Minibinder variants against the mitochondrial 10 kDa heat shock protein

An arginine in a short helix near the amino terminus marks one edge of this site on the mitochondrial 10 kDa heat shock protein, and strands and loops make up much of the rest. The binder is a helical miniprotein of 83 residues. All structures and binding effects described here are computed, and nothing has been measured.

Target sequence: MAANAAPKLRTLSQKFRPLLDRILVIKDEPLTKTKGGVLIPEKAQQEVNNAVVVAVGPGARTPNGEYIKPVVNVGDKVLLPKFGGTKIEVEGQELHLFKEADLLAVIEKDS

Starting design: SRALKRRYERLRRRVRRVPTPEARVVDAYFEAQWRRLERAYKEAKTPKEKRAVEADMRENLRSFEENVREVERDYEEALRAAQ

Backbone model:
């Protein structure tokens, strides 16, 4: 178990400004074990390629110098590829930087 | 776990009242955490396992509440600065 410090999500979004079409995300943490040490089955672990968008860059630049704004927004839940992205650790919190094109989907919220 | 779910729902209603991007991140992050914890609770096979998941749920709700309070405080400060 990590120390009892709560994640400081607002600070993370303020410290990183992704360039171009890059998207900063925080992964949903997989539960491989409970606090009692019971292993979580592999099938249940495979559903943890989801992440929340923390910061969004201004977008890819066209040959004309214009920006193509990404379609994702801060707070969106996204599906990540199995591999890829750049891992960053800030103050004990693991973050990942992806190009927008490498994200697989935006996951719609339940009502 | 019924009491824990009611606490989660109350916190969710609180965070959704804050109209900031940071509040949307908090809402989305803890909704995902809660879904995973509920699934773990449902799949737990013994009372010992269920109690372990409930301990994780309680700690998760403490973290959620701390984050909600921070985004609420930041929003209130922004409103005061704007007069």
């Amino acid at each position: 178990m990590a120390a009892n410090a709560a994640p400081k999500l607002r600070t993370l979004s303020q410290k990183f400004r992704p360039l171009l079409d890059r998207i900063l995300v925080i992964k949903d943490e997989p539960l491989t074990k409970t606090k009692g040490g019971v292993l979580i089955p592999e099938k249940a672990q495979q559903e943890v390629n989801n992440a929340v968008v923390v910061a969004v860059g201004p977008g890819a630049r066209t040959p004309n110098g214009e920006y193509i704004k990404p379609v994702v927004n801060v707070g969106d839940k996204v599906l990540l590829p199995k591999f890829g992205g750049t891992k960053i650790e800030v103050e004990g919190q693991e973050l990942h930087l992806f190009k927008e094109a490498d994200l697989l989907a935006v996951i719609e919220k339940d009502s | 776990s019924r009491a824990l779910k009611r606490r989660y729902e109350r916190l969710r209603r609180r965070v959704r009242r804050v109209p900031t991007p940071e509040a949307r991140v908090v809402d989305a992050y803890f909704e995902a955490q809660w879904r995973r914890l509920e699934r773990a609770y449902k799949e737990a096979k013994t009372p010992k396992e269920k109690r372990a998941v409930e301990a994780d749920m309680r700690e998760n709700l403490r973290s959620f509440e701390e984050n909600v309070r921070e985004v609420e405080r930041d929003y209130e400060e922004a409103l005061r600065a704007a007069q």

Variant 1 changes the binder's glutamine 33 to isoleucine and arginine 39 to leucine, and predicted affinity is about the same. Both mutations make helix 2 more hydrophobic, but neither the start nor the variant can be placed reliably on the target, so there are no contacts to compare. The start remains the working design.

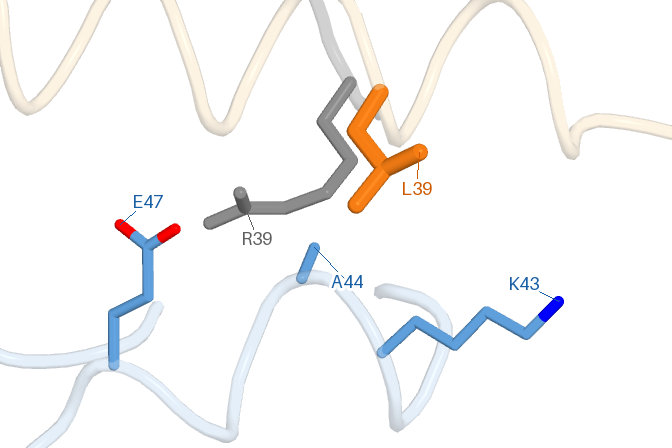
Arginine 39 to leucine, with the old side chain in gray, the new one in orange and target Lys43, Ala44 and Glu47 in blue. The close-ups each come from a single predicted structure, whose polar contacts are dashed; some don't hold up in repeat predictions, and the text doesn't count them.

Variant 2, glutamate 22 to serine in helix 2, is predicted to bind more tightly. The binder now takes up a defined position, with its Ser22 hydrogen bonded to target Ser13. A small hydroxyl side chain probably fits against this target helix more easily than a long, charged one. Ser22 is carried forward.

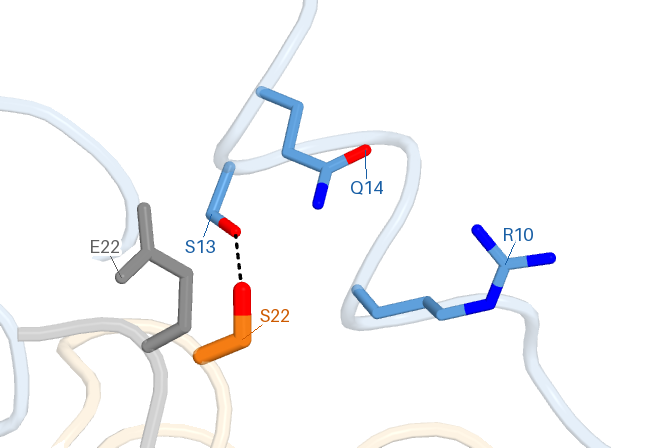
Glutamate 22 to serine, beside target Arg10, Ser13 and Gln14.

Variant 3 pairs alanine 40 to phenylalanine with valine 71 to glutamate and is predicted to bind more weakly. In the working design, Ala40 in helix 2 grazes target Ile40, and Val71 in helix 3 grazes target Arg10. The variant has no reliable placement. The ring may crowd the target loop, or the new charge may disturb the binder's own packing.

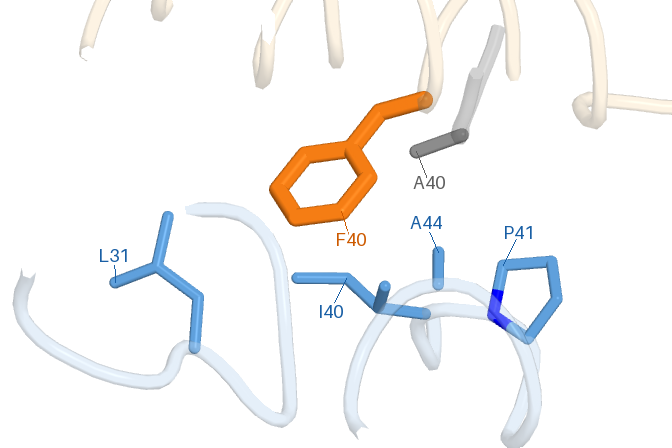
Alanine 40 to phenylalanine, with target Leu31, Ile40, Pro41 and Ala44.

In variant 4, glutamate 70 to tryptophan is predicted to be harmful. Glu70, in helix 3, forms a salt bridge with target Arg10, and with tryptophan there the complex becomes uncertain. Since this mutation stands alone, it suggests that a bulky neutral ring is a poor substitute for a negative charge beside that arginine.

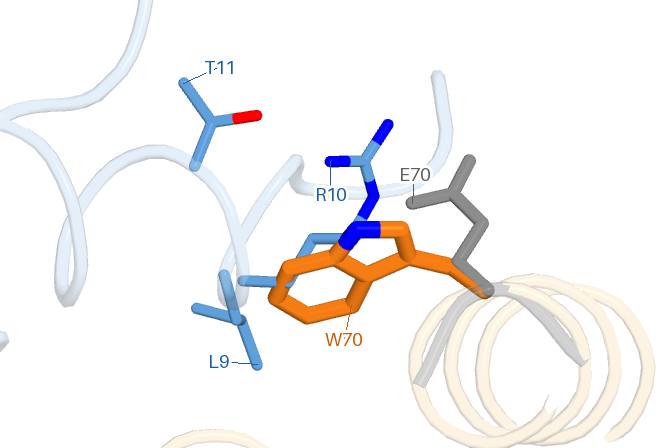
Glutamate 70 to tryptophan, overlaid on the earlier design's pose, with target Leu9, Arg10 and Thr11.

Variant 5 takes arginine 36 to phenylalanine and asparagine 60 to tyrosine, and predicted affinity is lower. Arg36 in helix 2 lightly touches the target loop at Glu29, Pro30 and Leu31, while Asn60 in helix 3 has no steady partner. The variant cannot be placed with confidence. Losing a positive charge near an acidic loop may matter, but such faint contacts explain little.

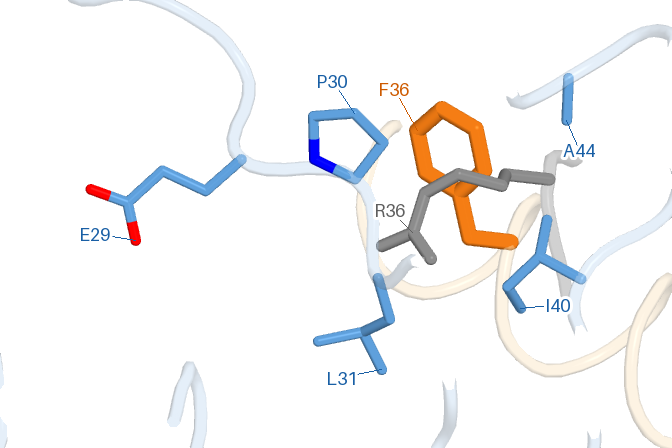
Arginine 36 to phenylalanine, near target Glu29, Pro30 and Leu31.

Variant 6, glutamine 33 to aspartate, is predicted to bind worse. Gln33 just reaches target Asp28, Glu29 and Leu31, and the aspartate version has no clear binding mode. Repulsion from the acidic side chains of that loop is the likely reason.

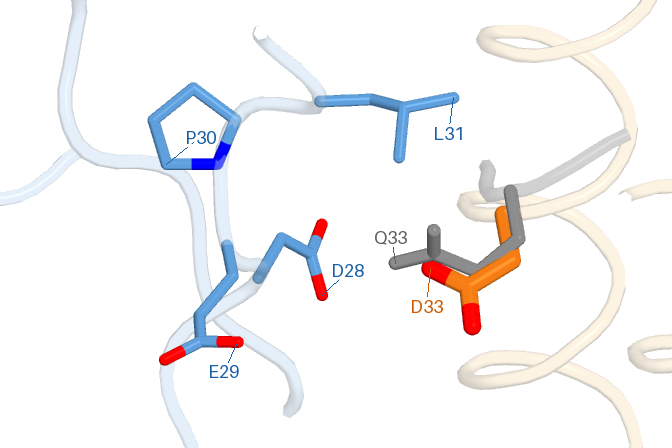
Glutamine 33 to aspartate, with target Asp28, Glu29, Pro30 and Leu31.

Variant 7 combines glutamate 59 to phenylalanine with aspartate 74 to asparagine, and predicted affinity is far lower. Both helix 3 acids pack against positive partners and form salt bridges, Glu59 with target Lys35 and Asp74 with target Arg10. The variant removes both charges and has no settled position. Either loss could account for the drop.

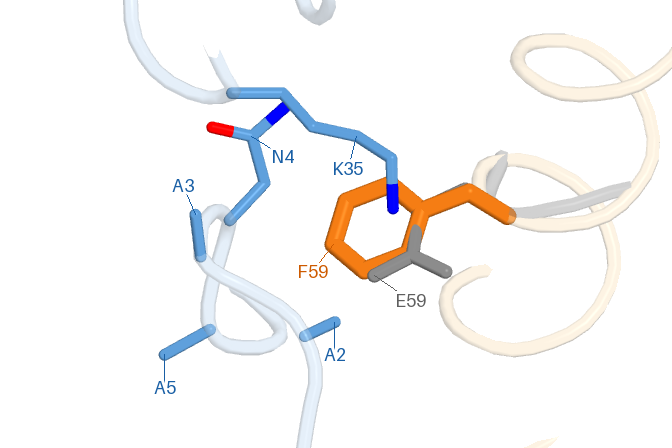
Glutamate 59 to phenylalanine, overlaid on the earlier design's pose, with target Asn4, Ala5 and Lys35.

Variant 8, valine 25 to histidine with arginine 62 to isoleucine, is predicted to bind much more weakly. Val25 in helix 2 rests against target Leu9 and Val54, whereas Arg62 in helix 3 makes no lasting target contact. No dependable complex emerges for the variant. A larger, polar histidine plausibly suits that hydrophobic patch poorly, though the isoleucine may contribute.

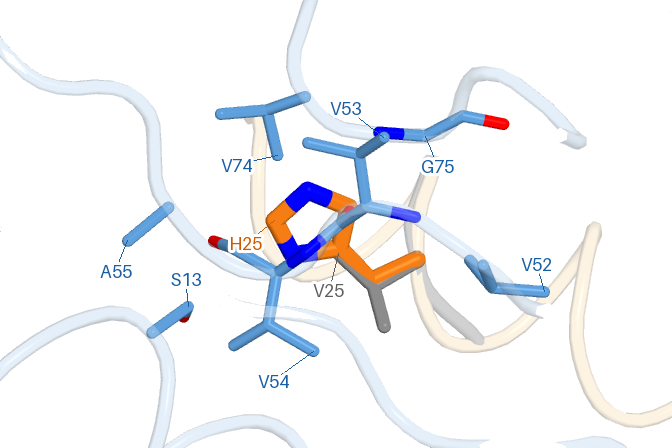
Valine 25 to histidine, overlaid on the earlier design's pose, with target Val52, Val54 and Val74.

In variant 9, arginine 36 to aspartate and aspartate 74 to glutamate are together predicted to be very harmful. The first reverses the charge of a side chain that brushes target Glu29. The second keeps its charge but lengthens the side chain paired with target Arg10. Repulsion and a distorted salt bridge are both possible, and the variant's placement is too uncertain to distinguish them.

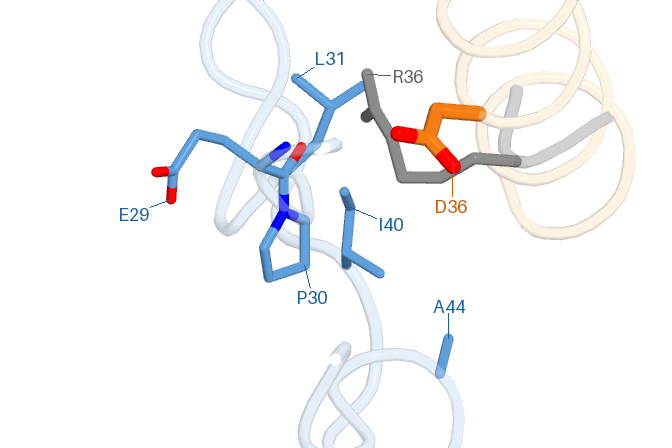
Arginine 36 to aspartate, near target Glu29, Pro30 and Leu31.

Variant 10 changes tyrosine 29 to leucine and asparagine 67 to aspartate and is predicted to bind worse. Tyr29 in helix 2 lies against target Leu9 and Ile26, and Asn67 in helix 3 hydrogen bonds to the backbone of target Pro7. The variant's contacts are unresolved. Leucine offers less surface than the ring, and aspartate cannot donate a hydrogen bond to a backbone carbonyl, so both may cost something.

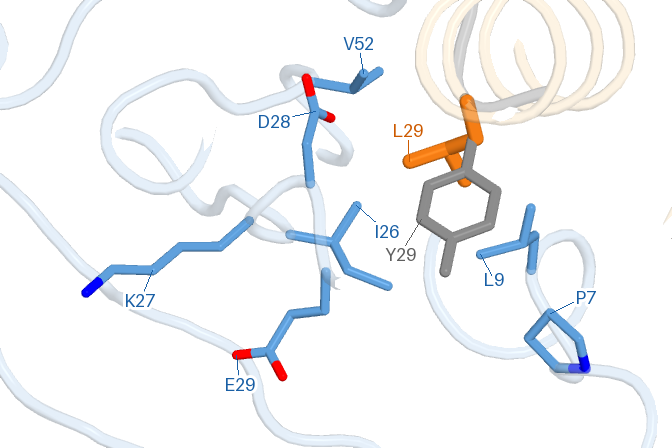
Tyrosine 29 to leucine, overlaid on the earlier design's pose, with target Pro7, Leu9 and Ile26.

Variant 11 carries valine 25 to histidine and arginine 39 to histidine, and predicted affinity is much lower. Arg39 only skims target Ala44, while Val25 is seated on target Leu9 and Val54. Again the binder has no clear placement. Both variants with His25 fall sharply, which points toward that mutation, although it is never tested alone.

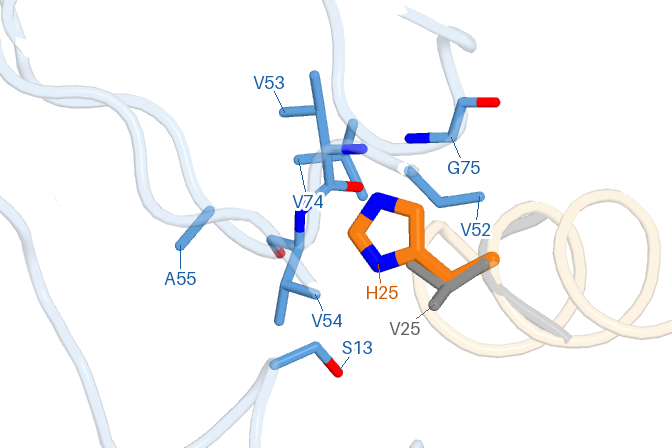
Valine 25 to histidine, superimposed on the earlier design's pose, with target Ser13, Val54 and Gly75.

Variant 12, alanine 32 to methionine with glutamine 33 to arginine, is predicted to bind much more tightly. Ala32 in helix 2 scarcely reaches target Asp28 and Lys77, but Met32 packs against target Asp28 and the strand residues Asn50, Ala51 and Val52. Its long, flexible side chain seems to fill space that alanine leaves open. Arg33 makes only light contact with target Asp28 and Glu29, much as glutamine does, though its charge complements theirs. The credit cannot be divided, and both join Ser22 in the working design.

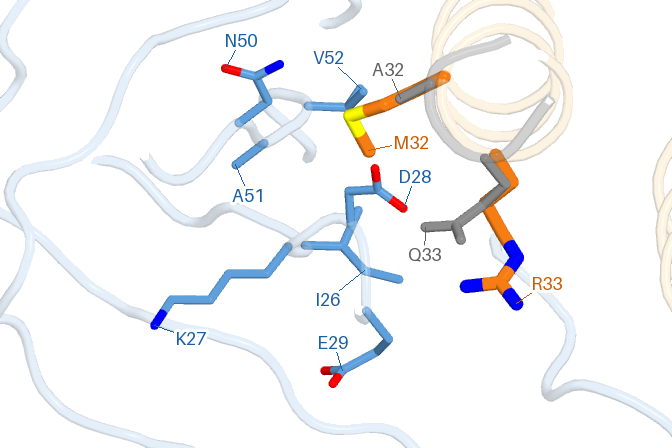
Alanine 32 to methionine and glutamine 33 to arginine, with target Asp28, Glu29, Asn50, Ala51 and Val52.

In variant 13, the combination of aspartate 56 to leucine and serine 63 to phenylalanine is predicted to be helpful. In helix 3, Asp56 has marginal contact with target Thr34, as does Ser63 with target Ala6. Leu56 now sits against target Ile40, and Phe63 lies along the target loop from Asn4 to Pro7. Elsewhere, binder Arg36 gains a hydrogen bond to the backbone of target Gln46, while binder Ala28, Arg36 and Glu49 lose packing against target Lys77, Asp28 and Val38, respectively. The added hydrophobic contact probably outweighs those losses, and both mutations are kept.

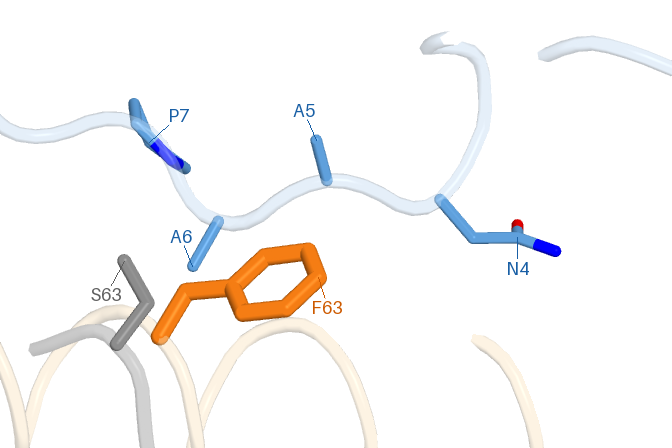
Serine 63 to phenylalanine, beside target Asn4, Ala5, Ala6 and Pro7.

Variant 14, arginine 36 to asparagine with phenylalanine 63 to aspartate, is predicted to bind far worse. In the working design, Arg36 forms a salt bridge with target Asp28, leans on Leu31 and hydrogen bonds to the target backbone at Glu29, Ala44 and Gln46. The shorter, neutral Asn36 only hydrogen bonds to Asp28, and Asp63 touches just Ala6 of the target stretch that the ring covers. Binder Glu70 shifts its packing from target Arg10 to Lys8. A salt bridge gained between binder Glu59 and target Lys35 apparently cannot compensate.

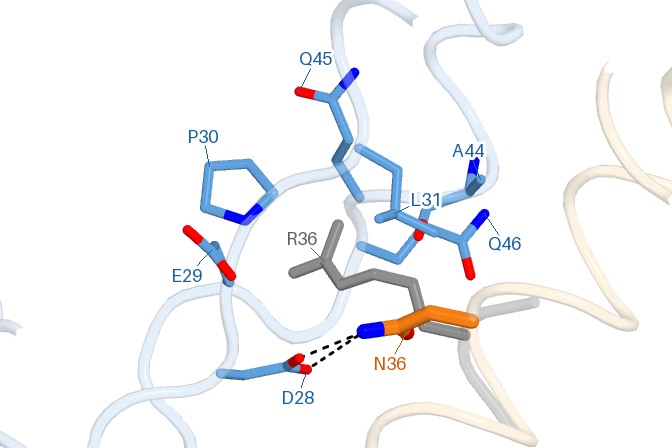
Arginine 36 to asparagine, with target Asp28, Glu29, Leu31, Ala44 and Gln46.

Variant 15 takes leucine 37 to lysine and glutamate 49 to aspartate, and predicted affinity is far lower. Lys37 in helix 2 packs against target Leu31 as the leucine does, and either acid at position 49 in helix 3 only brushes the target loop around Leu39. These local contacts do not explain so large a drop, and the cause may be indirect. Binder Arg33 moves its salt bridge from target Asp28 to Glu29 and loses its hydrogen bond to the Glu29 backbone, while Arg36 loses its bond to target Gln46.

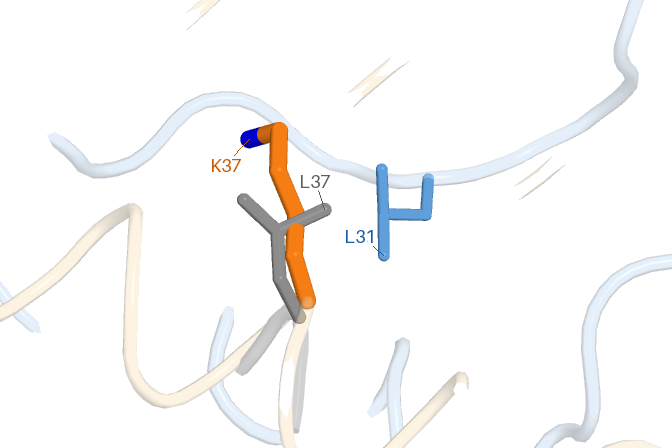
Leucine 37 to lysine, next to target Leu31.

Variant 16, tyrosine 29 to leucine with glutamate 31 to aspartate, is predicted to bind much more weakly. Leu29 keeps the tyrosine's contact with target Ile26 but misses Leu9, which binder Val26 also stops touching. Binder Arg33 loses its bonds to target Asp28 and the Glu29 backbone. Asp31, also in helix 2, gains a salt bridge with target Lys77, which Glu31 hardly reaches. Together with variant 10, this makes the missing ring the likelier cause.

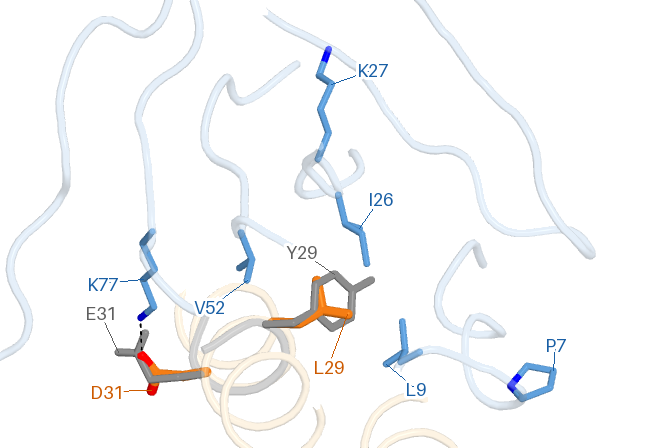
Tyrosine 29 to leucine and glutamate 31 to aspartate, with target Leu9, Ile26 and Lys77.

The best design overall is variant 13, which carries Ser22, Met32, Arg33, Leu56 and Phe63. It has a confidently modelled interface and is predicted to bind far more tightly than the start.

Final design: SRALKRRYERLRRRVRRVPTPSARVVDAYFEMRWRRLERAYKEAKTPKEKRAVEALMRENLRFFEENVREVERDYEEALRAAQ

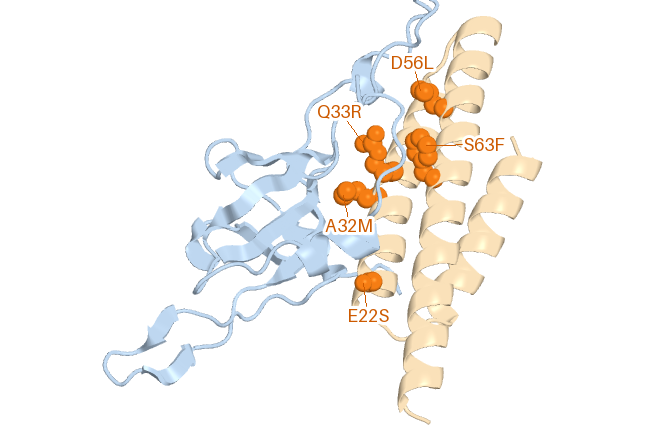
The final complex, with the target in pale blue, the binder in pale orange and the side chains that differ from the start as orange spheres.

The predictions favor a hydrophobic face on binder helix 2: a compact Val25 against target Leu9 and Val54, an aromatic Tyr29 spanning target Leu9 and Ile26, and a long Met32 reaching the strand around target Val52. Beside it they favor a small, polar Ser22, arginines at 33 and 36 facing target Asp28 and nearby backbone, and Leu37 against target Leu31. On helix 3, they favor nonpolar Leu56 and Phe63 against the target's loops, an amide at 67 for backbone hydrogen bonding, and acids at 70 and 74 around target Arg10.

They disfavor acids at binder positions 33 and 36, polar or charged replacements at 25, 37 and 63, leucine in place of the ring at 29, and removing the negative charges beside target Arg10. Only the preferences at 22 and 70 and the penalty for aspartate at 33 rest on single mutations. The rest are inferred from paired mutations and modelled contacts.